Biochemist: A helical leucine, flanked by a lysine and a valine, stands out in this site on HipB, an antitoxin from Gammaproteobacteria. Our binder is a nanobody, and both chains are numbered sequentially.

Target: MQITSAKMLANAVRDQRKAQKITQSDTAKLVGIKQTTVSAFENMPEGTKVDTLFKLLAALDLELHVQPRNSNTETQNSNQKWNEEW

Starting nanobody: QVQLVESGGGLVQAGGSLRLACIASGRTISRYNMAWFRQAPGKEREFVAAISRTGDFTYYGESVKGRFTISRDNAKNTVYLQMNRLKPEDTAVYFCAARKGAFANIRDEAKIDFWGQGTQVTVSS

Modelled complex:
């Protein structure tokens, strides 16, 4: 999933938590943060510390991958396919 | 497939210490959240301690917090439980457990993917 904003990240994390049927309280408890901190991330992620984000990721079995912002040209087709359909 | 083998159990007097080890084979434990559970005679299995796959987070049951320490050594494919100030109430079979899924669910024994066979710990008064 390509994530380019704090709100997209918060939505993706919340959706993953709900898909696993894990409560905000259980998420918070296992990594030593408050349930209100989890709620704040899910609703207002712009103010969340990076350390808190990684605690949430660990609790939910998620990891981050950082990649260049260029998904349309990463495939081998990008070399050929597009420019010949003119 | 992961096989988990516990060791280090035995008889100890109250106030003493034991260190349990759980050695995994078949797969590296670096991708698993790990936990210890215990079952006393006539009781349901209960959660003791958990450690996240990277080792960054630990969580303890209230009855053992401050006395027990969970740790992991991924290079040796091993999880440890250091048990200090042991009480007769700590007498149980101790099980190592591995969960591939979320750490937040590690206390739910129904969500555990692999179990060890258990090691007996007996604390005499």
């Amino acid at each position: 999933m390509q994530i380019t904003s704090a709100k997209m990240l918060a939505n993706a994390v919340r959706d993953q938590r709900k898909a696993q049927k894990i409560t905000q309280s259980d998420t918070a408890k296992l990594v030593g943060i408050k349930q209100t901190t989890v709620s704040a991330f899910e609703n207002m992620p712009e103010g969340t510390k990076v350390d808190t984000l990684f605690k949430l990721l660990a609790a939910l079995d998620l990891e981050l991958h950082v990649q260049p912002r260029n998904s349309n040209t990463e495939t081998q087709n990008s070399n050929q396919k597009w420019n010949e359909e003119w | 497939q992961v096989q988990l083998v516990e060791s280090g159990g035995g008889l100890v007097q109250a106030g003493g210490s034991l260190r349990l080890a759980c050695i995994a084979s078949g797969r590296t434990i670096s991708r698993y959240n790990m936990a210890w559970f215990r079952q006393a005679p006539g009781k349901e299995r209960e959660f003791v301690a958990a450690i996240s796959r990277t080792g960054d987070f630990t969580y303890y049951g209230e009855s053992v917090k401050g006395r027990f320490t969970i740790s992991r050594d991924n290079a040796k494919n091993t999880v440890y439980l250091q048990m200090n100030r042991l009480k007769p109430e700590d007498t149980a079979v101790y099980f190592c457990a591995a969960r591939k899924g979320a750490f937040a669910n590690i206390r739910d024994e129904a969500k555990i993917d692999f179990w060890g066979q258990g090691t007996q710990v007996t604390v005499s008064s």

Structural biologist: That leucine is HipB's L30, and the nanobody approaches the site with CDR2 and CDR3. Every structure and binding effect we discuss is computed rather than measured. Each candidate is compared with the parent, the best design so far.

Biochemist: What do A102->K and I106->W do in CDR3?

Structural biologist: They are predicted to weaken binding greatly. A102 rests against HipB's L60 and I106 grazes its L30, but the candidate has no reliable pose. Either larger side chain may crowd the interface.

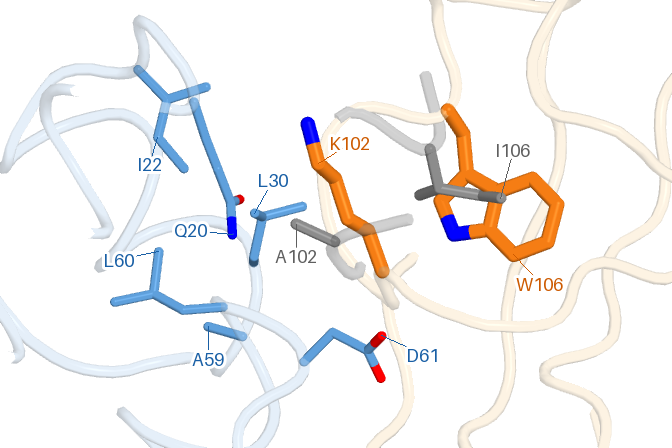
A102->K and I106->W near HipB's L30 and L60, with old side chains gray, new ones orange and target residues blue. The close-ups each come from a single predicted structure, whose polar contacts are dashed; a bond that most other predictions lack is treated as absent in the text.

Biochemist: And R53->Y with A104->T?

Structural biologist: A large predicted loss, with no dependable pose. Tyrosine cannot keep CDR2 R53's salt bridge to HipB's D61. Branched threonine may also fit poorly where A104 lies against the target's I22 and hydrogen-bonds to A59, backbone to backbone.

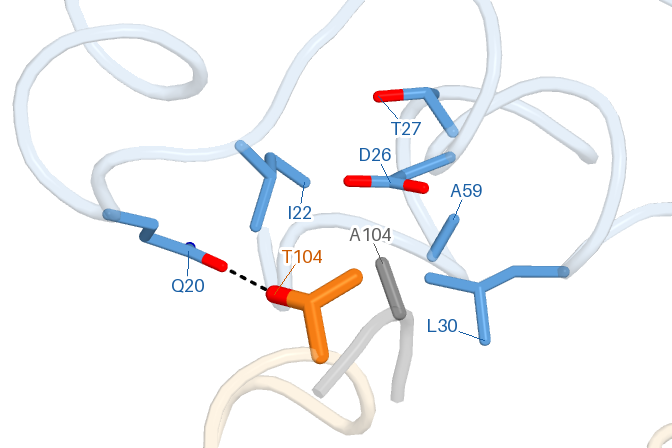
A104->T near HipB's I22, T27 and A59.

Biochemist: How about R31->S in CDR1 and F57->Y in CDR2?

Structural biologist: This ranks far better and becomes the parent. Nanobody position 31 has no steady contact either way, and Y57 covers HipB's V31, K55 and A58 just as phenylalanine does. The contacts don't explain the gain.

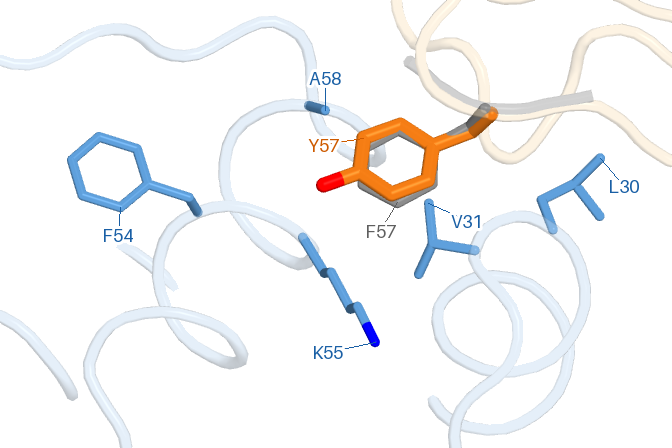
F57->Y beside HipB's V31, K55 and A58.

Biochemist: What of R53->K, F103->W and N105->G?

Structural biologist: Together they are predicted to be neutral, so the parent stays. K53 keeps the salt bridge. W103 retains phenylalanine's contacts with HipB's L30 and A59, and its indole NH can donate the new hydrogen bond to L30's backbone. CDR3 gains bonds to the target's Q20, but G105 largely lets go of I22 and Y57 leaves K55, perhaps cancelling the benefit.

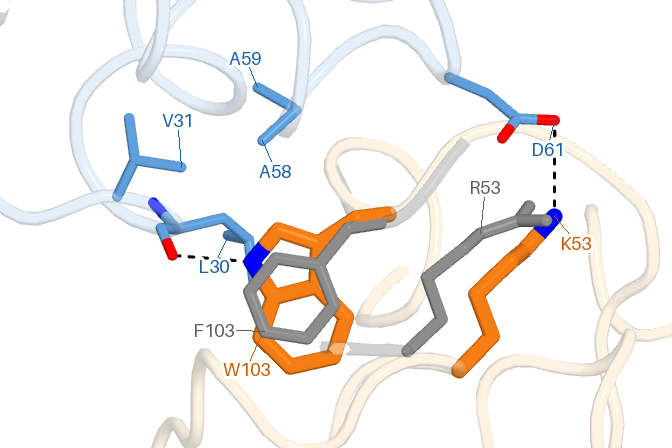
F103->W and R53->K with HipB's L30, A59 and D61.

Biochemist: Take K100->R, F103->I and R107->Y, all in CDR3.

Structural biologist: The modelled interaction gets much weaker. Position 100 still only brushes HipB's D61. I103 keeps the backbone bond to the target's A59 but stops nestling against it, while Y107 trades a salt bridge with D26 for contact with K29 and L30. Either loss could matter.

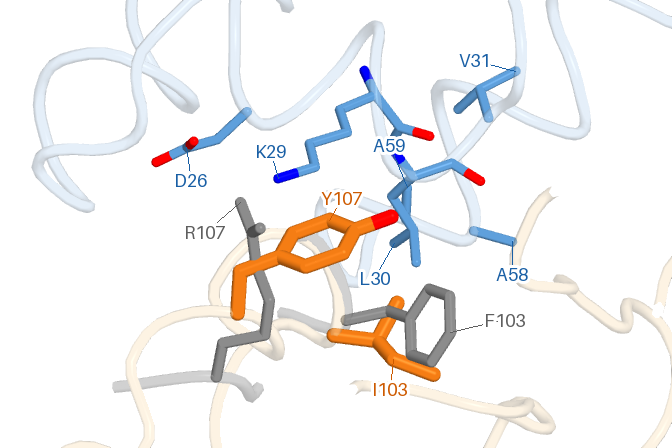
F103->I and R107->Y near HipB's D26, L30 and A59.

Biochemist: What about T28->S, N33->H, F103->W and N105->G?

Structural biologist: These are predicted to strengthen binding, and all four carry forward. Position 28 stays off the target, while W103 and G105 behave much as before. In CDR1, H33 hydrogen-bonds to HipB's D61, which asparagine does not steadily reach, and W103's backbone bonds to D61 too. Since the CDR3 pair appeared in a neutral candidate, histidine is a plausible contributor, though it isn't isolated.

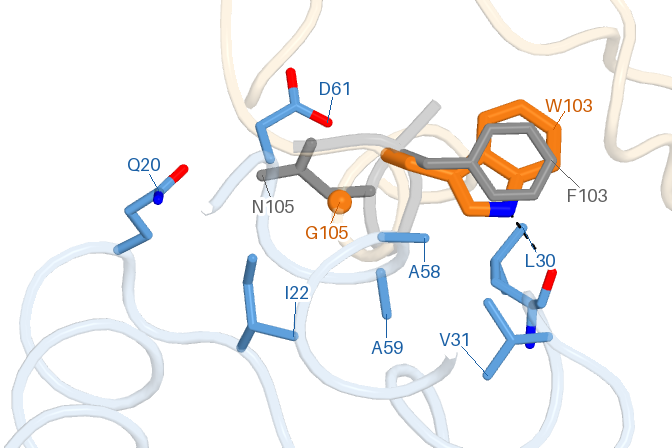
F103->W and N105->G among HipB's I22, L30, A59 and D61.

Biochemist: And the CDR3 glycines, with G101->S and G105->Q?

Structural biologist: That ranks far worse. S101 stays peripheral, and Q105 gains contact with HipB's I22 and a bond to Q20's backbone. However, A102 loses the target's Q20 and D61, and A104 loses T27. The new side chains may shift the loop, costing more than they add.

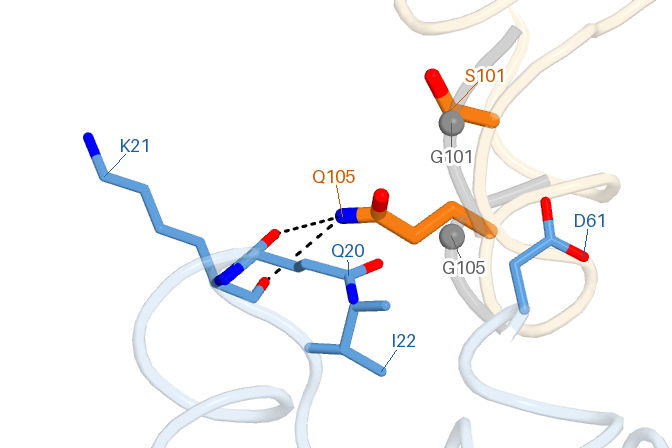
G105->Q and G101->S near HipB's Q20, I22 and D61.

Biochemist: How do H33->R, A104->G and R107->I fare?

Structural biologist: They are predicted to be strongly deleterious, and no trustworthy pose emerges. The histidine that bonds to HipB's D61 goes, as do the methyl against I22, T27 and A59 and the charge pairing with D26. Their effects can't be separated.

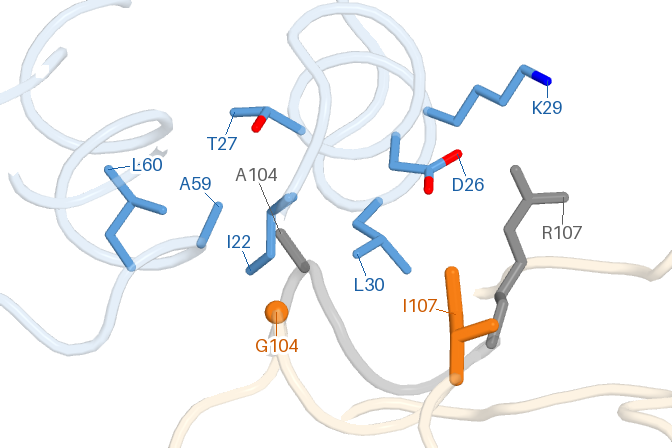
A104->G and R107->I near HipB's I22, D26 and A59.

Biochemist: Suppose we pair R53->K with R107->M.

Structural biologist: A predicted gain, giving a new parent. K53 still pairs with HipB's D61. R107 bridges to the target's D26 but sits near positively charged K29, whereas M107 lies along D26, K29 and L30. A flexible, uncharged chain may suit that mixed surface.

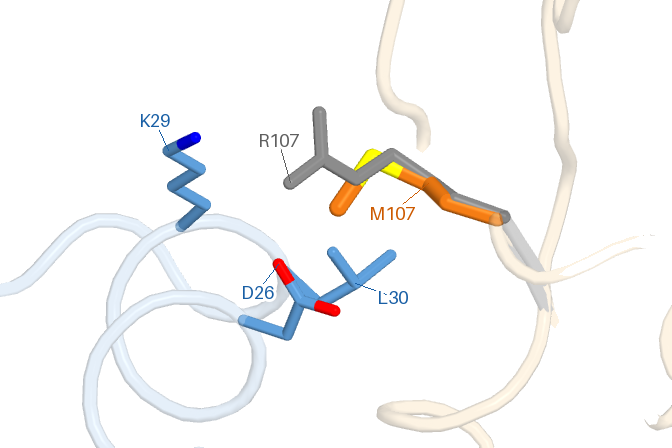
R107->M against HipB's D26, K29 and L30.

Biochemist: What happens with R99->S, K100->E and G101->H in CDR3?

Structural biologist: The modelled interaction gets stronger, and all three are kept. S99 gives up arginine's bond to HipB's Q20, and the other two only skim D61. The nanobody's K111 shifts from the target's K21 to I22 and Q20's backbone, while M107 leaves K29. The effect may be indirect.

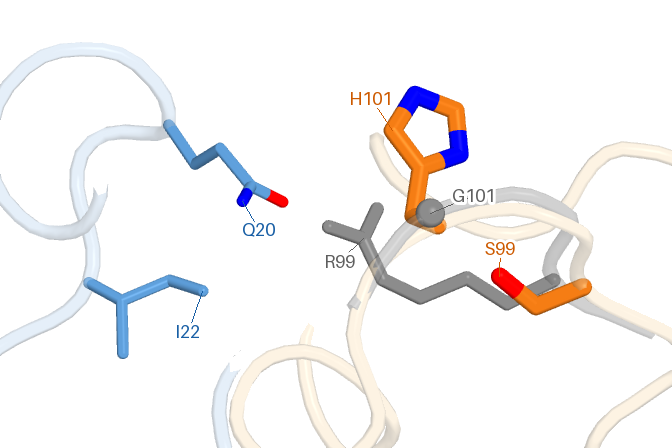
G101->H and R99->S with HipB's Q20 and I22.

Biochemist: In CDR2, what about Y57->L and Y59->N?

Structural biologist: Predicted binding weakens sharply, and the pose becomes uncertain. Y57 covers HipB's V31 and A58, and Y59 its K29 and L30. Smaller side chains probably can't replace those broad rings.

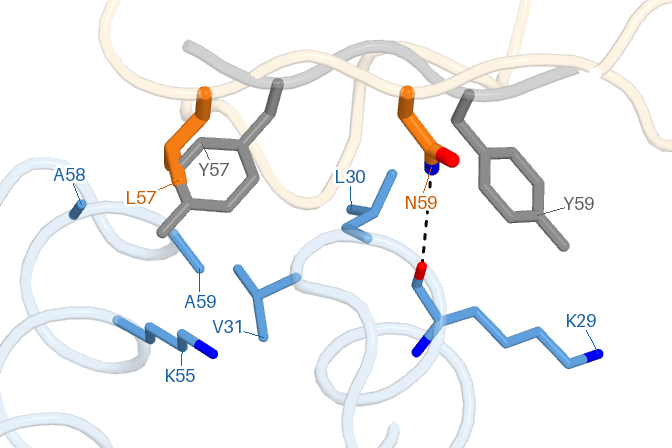
Y57->L and Y59->N near HipB's K29, L30, V31 and A58.

Biochemist: And H101->G with M107->E?

Structural biologist: It ranks much worse. Glycine at 101 served earlier parents, so suspicion falls on E107. It forms a salt bridge with HipB's K29 but sits near negative D26 and loses methionine's contact with L30, mirroring arginine's conflict. A104 and K111 also lose contacts.

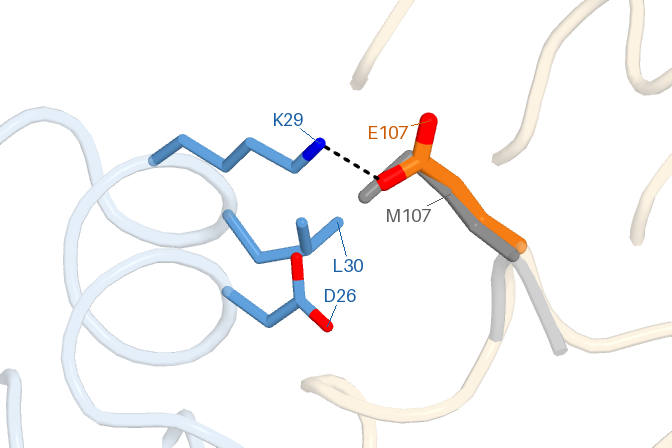
M107->E beside HipB's D26, K29 and L30.

Biochemist: What do A104->G and I106->V give?

Structural biologist: A large predicted loss, without a convincing pose. Each removes a carbon, from against HipB's I22, T27 and A59 in one case and L30 in the other. Glycine may also loosen the backbone that bonds to the target's A59.

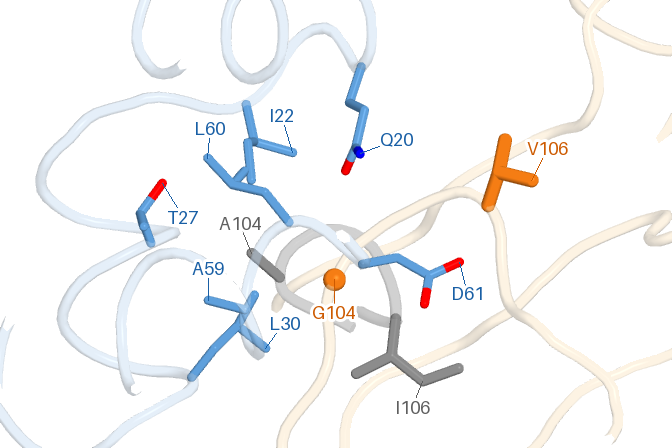
A104->G and I106->V near HipB's I22, L30 and A59.

Biochemist: Consider Y57->N, Y59->F, A102->T and I106->V.

Structural biologist: The set is predicted to be highly deleterious. F59 and V106 keep their predecessors' contacts, and T102 still hydrogen-bonds to HipB's Q20. N57, however, hardly reaches the target's V31 and A58, making the missing ring my main suspect.

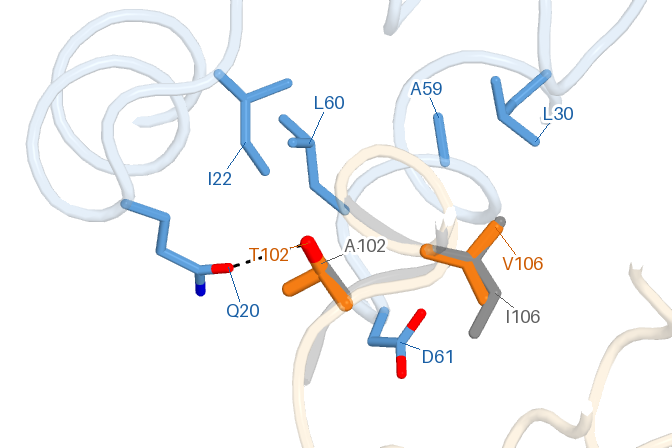
A102->T and I106->V near HipB's Q20, L30 and L60.

Biochemist: How about K53->Q, Y57->W, I106->L and M107->F?

Structural biologist: The modelled interaction gets far weaker. Uncharged Q53 loses the salt bridge to HipB's D61, L106 draws back from L30, and F107 exchanges D26 for K29. W57 adds contact with the target's K55, which apparently doesn't compensate.

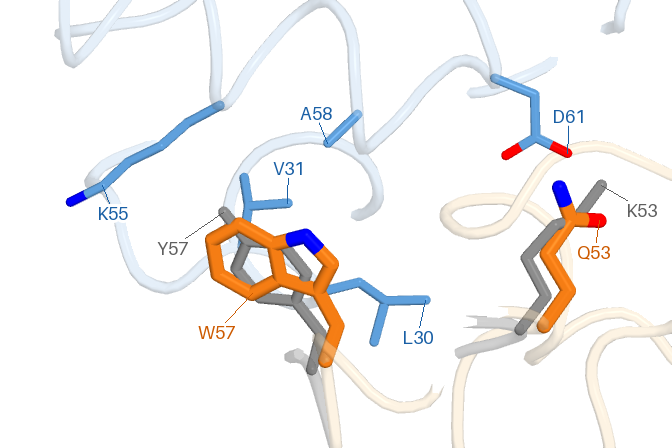
Y57->W and K53->Q with HipB's V31, K55, A58 and D61.

Biochemist: And Y59->F with A104->T?

Structural biologist: This ranks far worse, with no settled pose. F59 kept its contacts with HipB's K29 and L30 in an earlier candidate, so I suspect threonine is too bulky for alanine's place among the target's I22, T27 and A59.

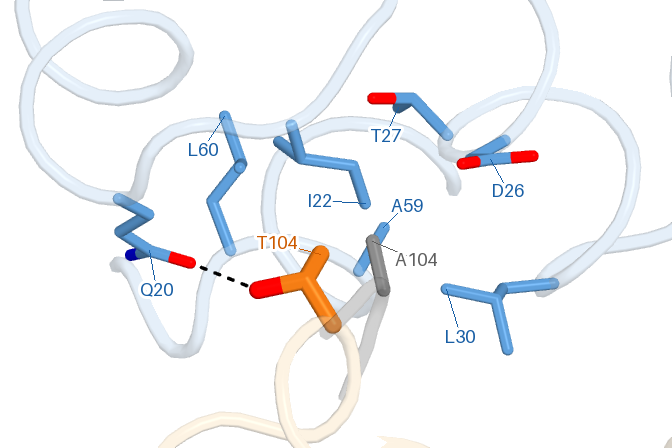
A104->T among HipB's I22, T27 and A59.

Biochemist: What about Y59->H, A102->R and A104->K?

Structural biologist: They are predicted to weaken binding severely, and the pose is unreliable. Long, charged chains replace alanines lying close against HipB's L60 and A59, probably crowding them. Histidine also offers the target's L30 a smaller, more polar ring.

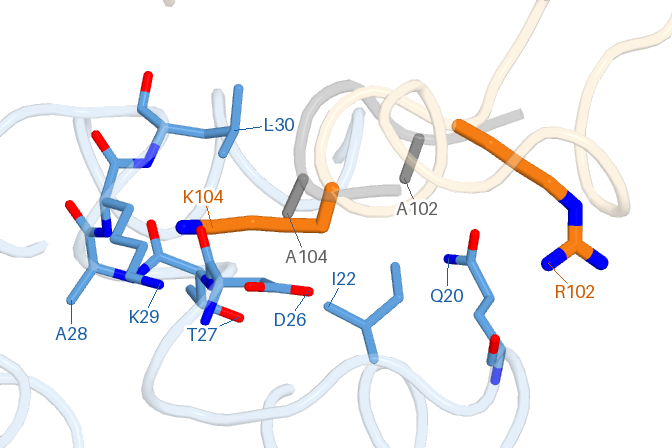
A104->K and A102->R, laid onto the earlier design's pose, near HipB's Q20, I22 and T27.

Biochemist: And Y59->H, H101->Q and A104->Q?

Structural biologist: A steep predicted loss, with no credible pose. H101 only skims HipB's D61, so the likelier causes are losing tyrosine over its K29 and L30 or pushing glutamine into the space beside its I22 and A59.

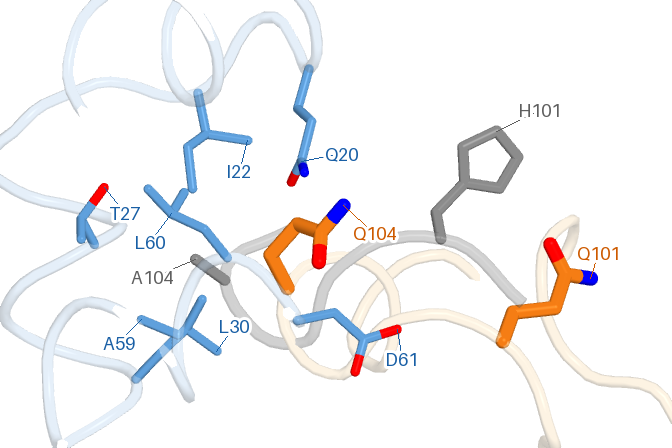
A104->Q and H101->Q near HipB's I22, A59 and D61.

Biochemist: Which design comes out best overall?

Structural biologist: The parent formed by adding R99->S, K100->E and G101->H. It ranks far better than the start, with a confidently predicted interface.

Final nanobody: QVQLVESGGGLVQAGGSLRLACIASGRSISSYHMAWFRQAPGKEREFVAAISKTGDYTYYGESVKGRFTISRDNAKNTVYLQMNRLKPEDTAVYFCAASEHAWAGIMDEAKIDFWGQGTQVTVSS

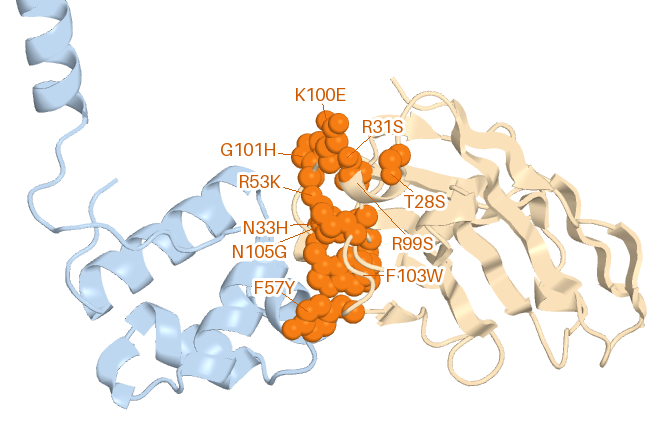
The final complex, with HipB pale blue, the nanobody pale orange and side chains that differ from the start as orange spheres.

Biochemist: So what does this target want from a binder?

Structural biologist: The predictions favor a close-fitting CDR3 with small residues at 102 and 104. Its backbone bonds to HipB's Q20 and A59, and every candidate replacing A104 loses a reliable pose, though always alongside other mutations. They favor nonpolar cover for the target's L30 from W103, I106 and flexible, uncharged M107, with CDR2's Y57 and Y59 spanning HipB's K29 to V31 and A58. The target's D61 suits a positive residue at 53 and a hydrogen-bonding histidine at 33.

They argue against resizing A104, putting long chains at 102, removing the CDR2 rings, neutralizing position 53 or placing a charge between HipB's D26 and K29. Because the mutations come in groups, each of these preferences remains an inference.